# Designing a minibinder against a thioesterase domain

The target is a thioesterase domain-containing protein from Pseudomonadota.

Target sequence: MSETSAPPTRVDLAELSAMFEAVPYAKFLGVRLELKGDELTAILPYKDELIGNPMLPALHGGVVGALMELTAVAQIFLAQGGKKVPKVIDISIDYLRSGRPVDTYARAHVTKLGRRIANVRVEAWQFDRADPIAALHGHFLIKSDEGAV

Starting minibinder: GEEKKISVKAKGKKSSISGELIVEKLKDDKDGDPIYRSTLKIFFDGDDEDDEELIKSFLKKFRKALEKAKDSDDLAELMFVRQYLLFEGFLLR

The predicted pose of the binder on its target:
Amino acid sequence: MSETSAPPTRVDLAELSAMFEAVPYAKFLGVRLELKGDELTAILPYKDELIGNPMLPALHGGVVGALMELTAVAQIFLAQGGKKVPKVIDISIDYLRSGRPVDTYARAHVTKLGRRIANVRVEAWQFDRADPIAALHGHFLIKSDEGAV
Amino acid sequence: GEEKKISVKAKGKKSSISGELIVEKLKDDKDGDPIYRSTLKIFFDGDDEDDEELIKSFLKKFRKALEKAKDSDDLAELMFVRQYLLFEGFLLR
Repeated sequence: MSETSAPPTRVDLAELSAMFEAVPYAKFLGVRLELKGDELTAILPYKDELIGNPMLPALHGGVVGALMELTAVAQIFLAQGGKKVPKVIDISIDYLRSGRPVDTYARAHVTKLGRRIANVRVEAWQFDRADPIAALHGHFLIKSDEGAV
Repeated sequence: GEEKKISVKAKGKKSSISGELIVEKLKDDKDGDPIYRSTLKIFFDGDDEDDEELIKSFLKKFRKALEKAKDSDDLAELMFVRQYLLFEGFLLR
């Protein structure tokens, strides 16, 4: 059964970007959002400040984690129709390999959109989406916008 | 594998915030590269989760715990960066 019709017809990229303008760290990182149809991709452009281990070199793992968390927030915001910014309850991140000093991409899938809690998964990759460098799963607090019957 | 755990709690007049961050090294993948897992849980208890002074107190305690932990290994660096993202960016909104 296809899920409910896409809230994306009511939330556009400008609204998603404005949500990130209110988060100073997302603005600092320079995360960009790309929406093709109903598919949201978050992009973390490389810059030297993101390196955590200069000997490799490798990105800070937490920067990759931040990209994935922001992607989850954006995807849930989109799925809800843009009413309230979700608040983290718990997240678990597996760091599968070091990030190279290149752009990083992430996509999220909302696995369950409940009345008060959303369950989400995110993968981040650099070269091949089939070979992610990290994966996140977590739960976020949300609220019903209107009384659904 | 190796594990580092930080637990922090801040109490206000009618509410509290607690957080638990666990970073662990899992078994290496098939190519011998290490895999890490980071788990963060945030618990709000009480009537006023929007208490800005309570949130600031919590973040100050959490940062202090991270700084105490960061002196020795890769896990501390992961926790340090994650602390900035998880608390500064979203909790204060």

All structures and outcomes here were computed, so each verdict is a prediction and none comes from an experiment.

## The binder's third strand and second helix

Design 1 introduced P34R, L40R and G89K and was predicted to bind more weakly than the starting binder, the initial running best. In the binder's third strand, R40 kept leucine's backbone hydrogen bond to target I91 and added a salt bridge to target E69. R34 only grazed the target, and K89 made no lasting contact. However, the binder shifted, and its second helix lost the packing of L78 and V81 against the target's H60–G62 loop, which may have outweighed the new charge pair.

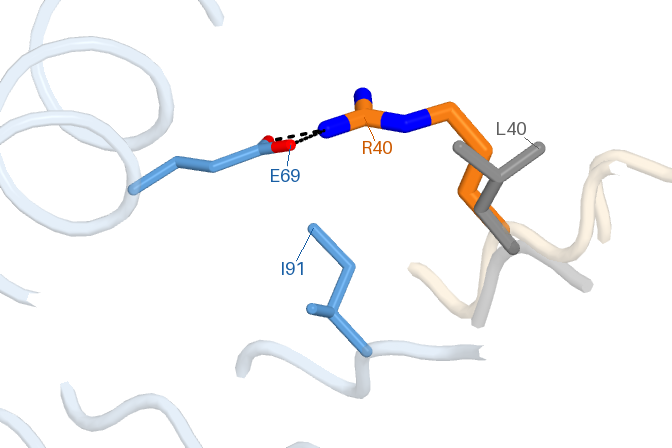
L40R beside target E69 and I91, with the old side chain in gray, the new one in orange and target residues in blue. Throughout, dashed lines are the polar contacts of just the one model drawn; the discussion ignores those that don't recur across predictions.

Design 2, with Y36H, F44L and E77M, was predicted to bind more weakly than the running best. Binder H36 preserved the backbone hydrogen bond to target Y95, but its smaller ring no longer lay against that residue. Neither L44 nor M77 held a contact. The binder moved, giving up the same L78 and V81 contacts and bringing its K30 near the like-charged target R97.

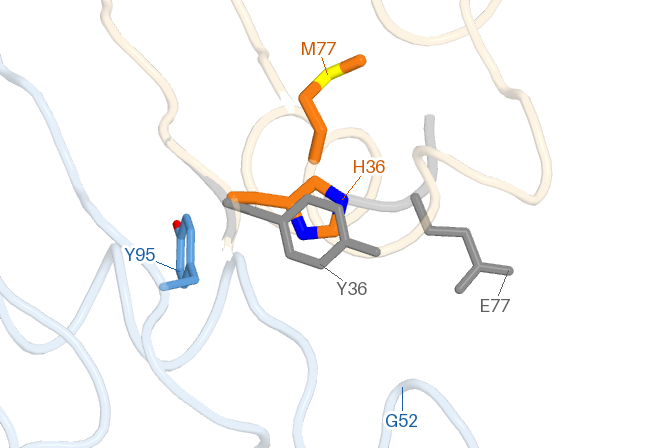
Y36H and E77M with target G52 and Y95.

Design 3 combined I35F and L85R and left predicted binding essentially unchanged. On the binder strand, the larger F35 spread across target D94, Y95 and L96, where isoleucine had reached only L96. On the helix, R85 stayed against target Y25 but lost A66, while binder D50 gained a salt bridge to target K143. Gains and losses may have cancelled, and neither substitution was kept.

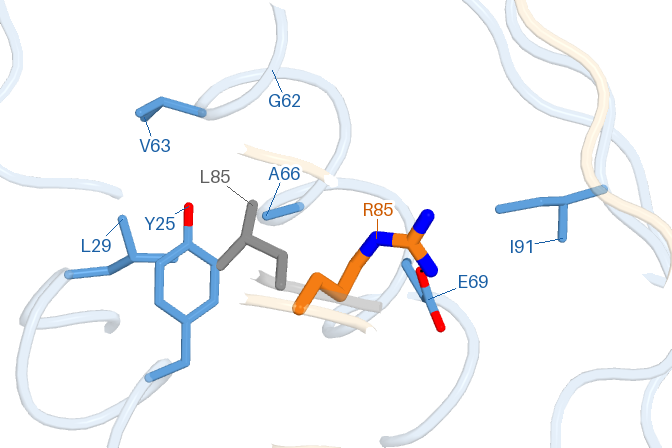
L85R among target residues including Y25, V63 and A66.

Design 4 made two helix substitutions, R82A and L85Y, and weaker binding was predicted. Binder R82 had brushed target G65, I91, I93 and Y95, whereas the short alanine held no contact. Y85 merely skimmed target G62, giving up leucine's nonpolar contact with Y25 and A66. The binder again shifted and lost the L78 and V81 contacts with the target loop.

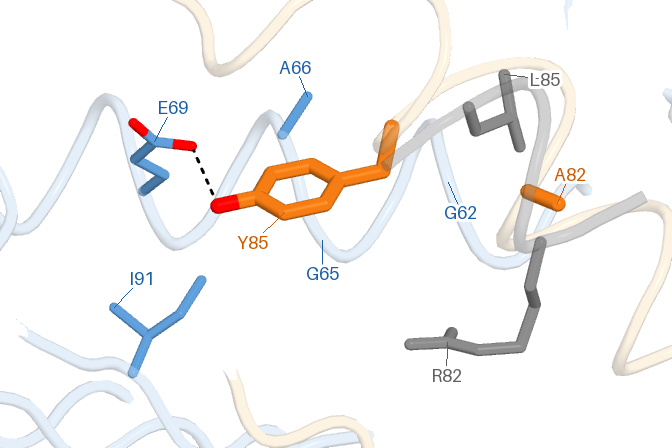
L85Y and R82A near target G62, G65 and A66, with the old binder laid onto the new pose.

Design 5 carried L26E, E77T and F90I and was predicted to bind far more weakly. The complex could not be modelled reliably, leaving no new contacts to inspect. Binder L26 had lightly touched target D94, so a glutamate there might be repelled. E77 had only grazed target G52 and F90 had no stable partner, so the old contacts do little to explain so large a drop.

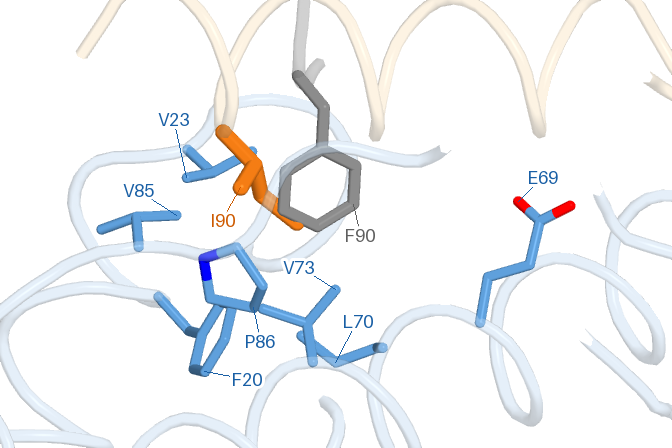
F90I near target V23, L70, V73 and V85.

## Along the target's I89–Y95 strand

With R37M and I42K, design 6 was also predicted to bind far more weakly, and its placement on the target was uncertain. Binder R37 had formed a salt bridge with target D94, which neutral methionine cannot make. I42 had hydrogen-bonded through its backbone to target I89, at one end of the paired strands. Lysine could keep that bond in principle, but it favors strand geometry less than isoleucine does. Either substitution could have been responsible.

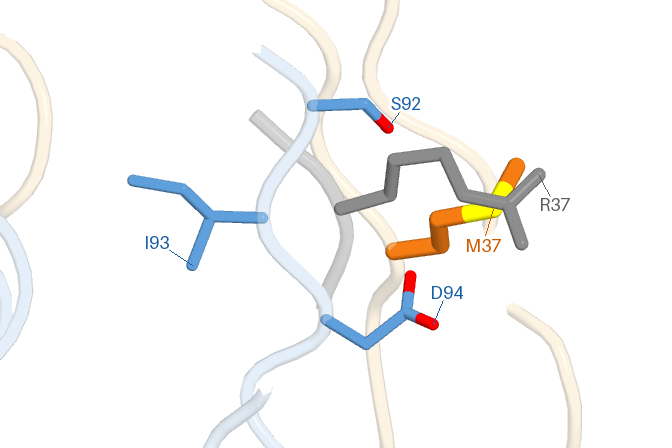
R37M beside target S92, I93 and D94.

Design 7 brought together D29L, K41S and I42L, and the prediction was again for much weaker binding, without a trustworthy arrangement of the complex. Binder D29 had been at the fringe of target L96, while K41 had rested against target D90 with a long, positive side chain that serine cannot mimic. This design and the previous one both removed I42, hinting that its β-branched shape supports the pairing, although neither changed it alone.

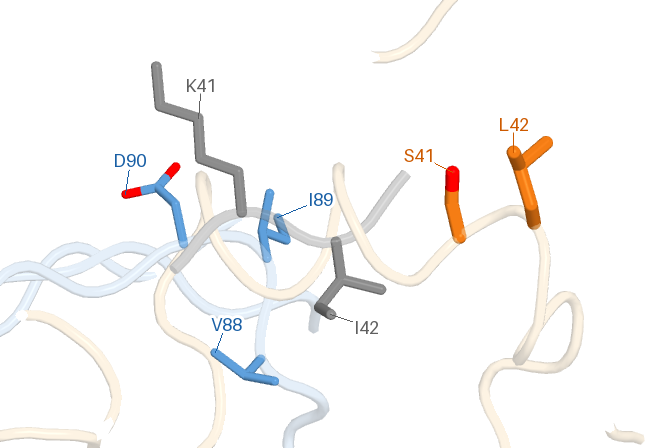
I42L and K41S near target V88, I89 and D90, with the variant laid onto the earlier design's pose.

Design 8, containing S38Y and K41V, was predicted to bind more weakly. Binder Y38 retained the backbone hydrogen bond to target I93 and added contact with Y95, and V41 still lay against target D90. Yet the binder shifted, and L78 and V81 lost their hold on the target loop. A bulky ring at position 38 may leave the helix less room to settle.

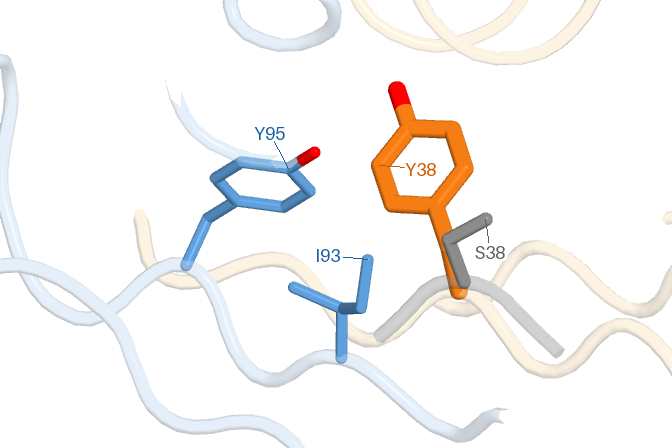
S38Y next to target I93 and Y95.

## The target's H60–G62 loop and the neighboring strand

Design 9 changed three consecutive helix residues, E77D, L78Q and M79I, and was predicted to bind far more tightly. Binder Q78 stayed against target G61 and added a hydrogen bond to its backbone, something leucine's side chain cannot do. I79 nestled against target G61, G62 and Y95, where methionine had made no lasting contact. Glycines leave their backbone accessible, which plausibly suits both an amide partner and close nonpolar packing. D77 had no steady partner.

The binder also repositioned, so that R82 lay against target Y25 and hydrogen-bonded to H60, while V81 lost H60 and G62, and L85 lost A66. No single substitution can be credited, and all three were carried forward in the new running best.

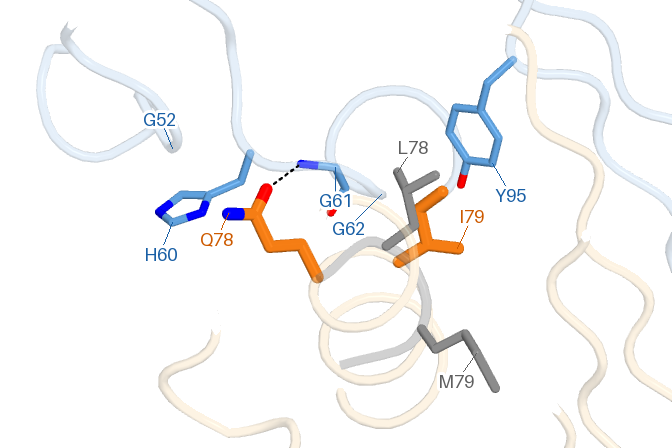
L78Q and M79I with target H60, G61, G62 and Y95.

Design 10 added S38M, Q78M and R82I and was predicted to bind far more weakly than that new running best. Binder M38 kept its backbone bond and gained packing against target I91 and I93. M78 touched target G61 and Y95 but could not supply glutamine's hydrogen bond, and I82 lost all of arginine's contacts with target Y25, H60 and G62. As the binder moved, I79 also left the glycines. Extra nonpolar surface apparently could not replace the earlier fit.

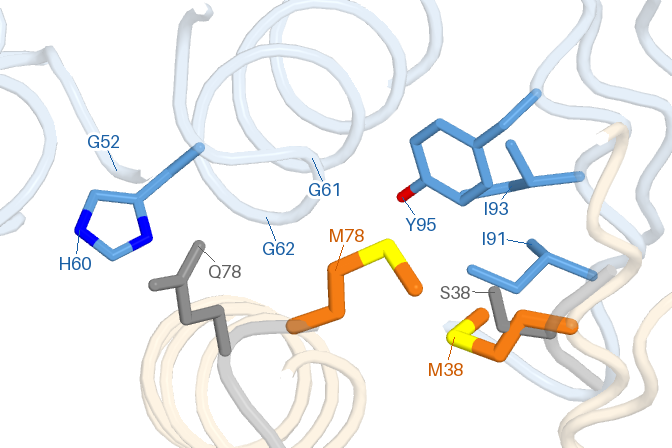
S38M and Q78M with target G61, I91, I93 and Y95.

Tighter binding was predicted for design 11, which introduced T39N and L40A into the strand. Binder N39 lay against target S92 and hydrogen-bonded to it, where threonine had made only glancing contact. A40 kept the backbone bond and packing with target I91 but gave up leucine's contact with V88. Binder F87 now reached target V88, while R82 and Q83 gained hydrogen bonds to target Y25 and E69, respectively. The smaller residue may have made room for the helix, though its effect was not separated from that of N39. Both substitutions joined the running best.

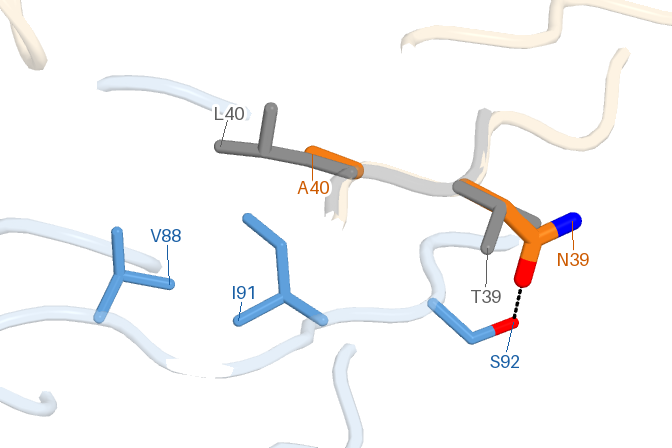
L40A and T39N beside target V88, I91 and S92.

## Around target E69, Y25 and Y95

Design 12, with D29R, I79V and Q83E, was predicted to bind about as tightly as the running best. Binder V79 preserved isoleucine's contacts with target G61, G62 and Y95. R29 gained a hydrogen bond to the backbone of target L96 but sat near the positive R97, and E83 traded a hydrogen bond with target E69 for a like-charge encounter. New bonds, including those from binder D33 to target S98, may have offset the repulsion. The substitutions were not kept.

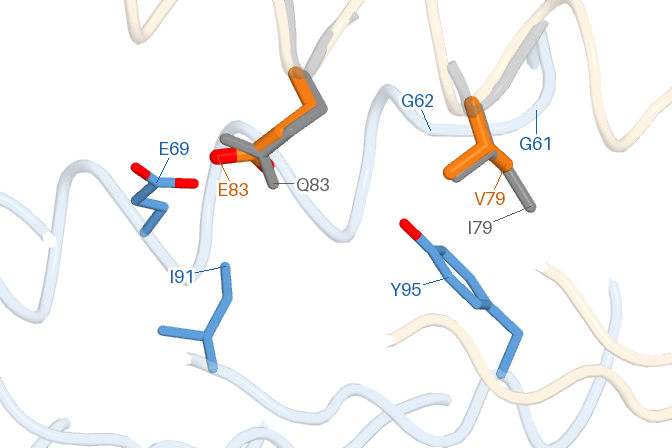
I79V and Q83E with target G61, G62, E69 and Y95.

Design 13 paired L85E with G89S and was predicted to bind more weakly. Binder E85 still rested against target Y25, as leucine had. S89 brushed target V23, P24 and Y25, where glycine had brushed only V23. Polar groups may be poorly suited to this largely nonpolar patch, but the contacts show no clear cause.

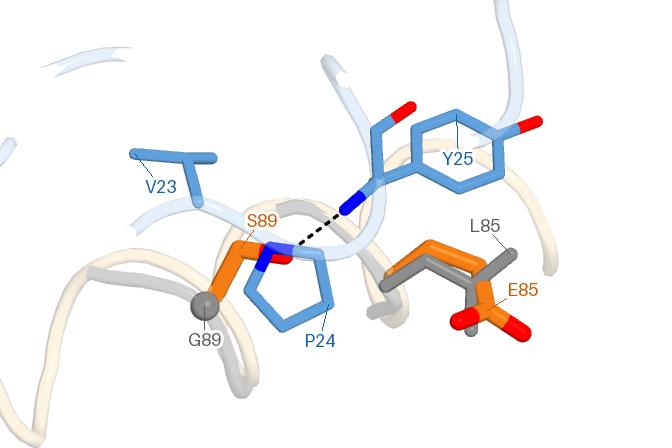
G89S and L85E near target V23, P24 and Y25.

Design 14 paired L85E with R82S, and predicted binding stayed about level with the running best. Binder S82 kept the hydrogen bond to target Y25 and contact with G62 but lost H60, and I79 lost G62. Meanwhile, binder Q78 picked up target H60 and a bond to the G52 backbone, perhaps compensating. E85 again lay against target Y25. Its tolerance here casts suspicion on G89S in the previous design, without proving it responsible. The running best stood.

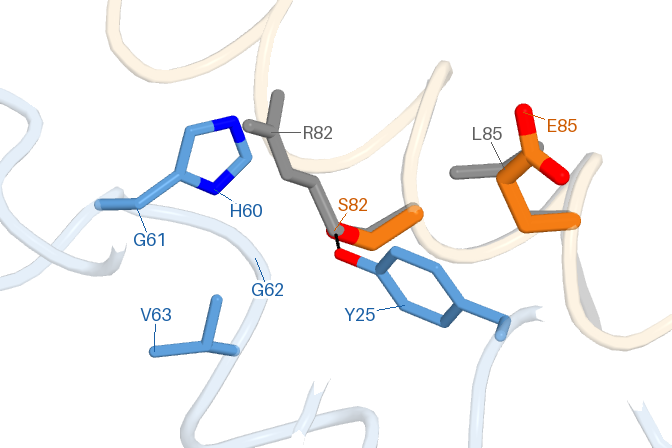
R82S and L85E with target Y25, H60 and G62.

Design 15 introduced D33N, Y36P and S38A and was predicted to bind more weakly. Neutral N33 lost the salt bridge between binder D33 and target R100. P36 retained contact and a backbone bond with target Y95, and A38 kept its bond to target I93. Proline lacks a backbone NH and fits strands poorly, so strain may have added to the cost of the lost charge pair.

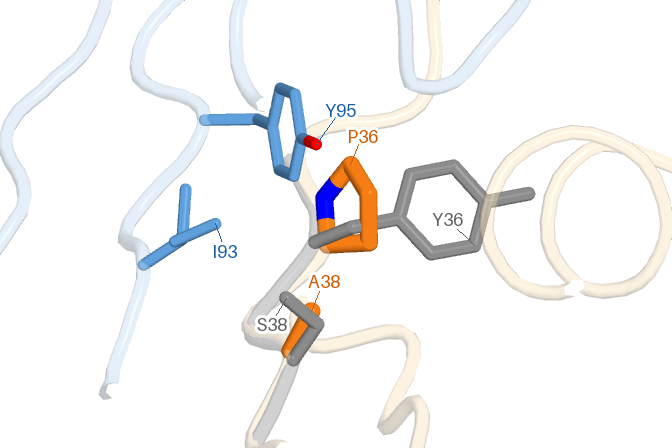
Y36P and S38A beside target I93 and Y95.

## The interface as a whole

The best overall was design 11, carrying T39N, L40A, E77D, L78Q and M79I. It was predicted to bind far more tightly than the starting binder, with a confidently modelled interface.

Final sequence: GEEKKISVKAKGKKSSISGELIVEKLKDDKDGDPIYRSNAKIFFDGDDEDDEELIKSFLKKFRKALEKAKDSDDLADQIFVRQYLLFEGFLLR

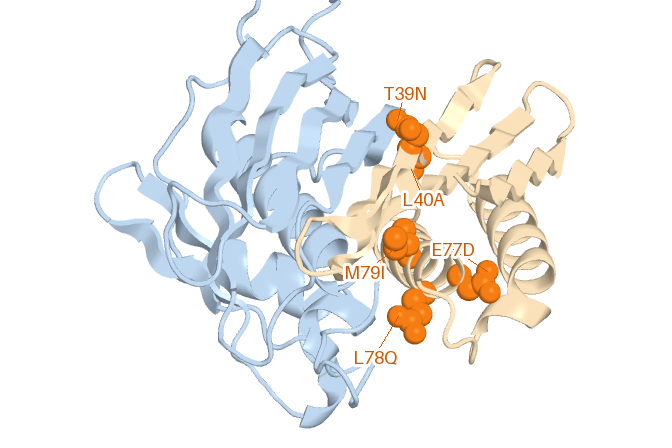
The whole final complex, with the target in pale blue, the binder in pale orange and side chains that differ from the start as orange spheres.

The predictions favor a binder strand that pairs through positions 36, 38, 40 and 42 with target Y95, I93, I91 and I89. The preferred side chains were tyrosine at 36, serine at 38, a small residue at 40 and isoleucine at 42, with an amide at 39 for target S92. Complementary charges flank this pairing: binder D33 meets target R100, R37 meets D94, and D50 meets K87 and K143.

On the helix, the predictions favor a hydrogen-bond donor at 78 for the target G61 backbone and a β-branched nonpolar residue at 79 against G61, G62 and Y95. Position 82 suits a polar side chain that can bond to target Y25, while 85 appears more tolerant. Nonpolar binder L86, F87 and F90 cover target residues including L70, V88 and V73.

Because substitutions were always tested in groups, the cautions are inferences too. The predictions argue against bulk at binder position 38, proline in the pairing strand, replacing I42, removing the salt bridges to target D94 and R100, and adding contacts that cost the helix its hold on the target's H60–G62 loop.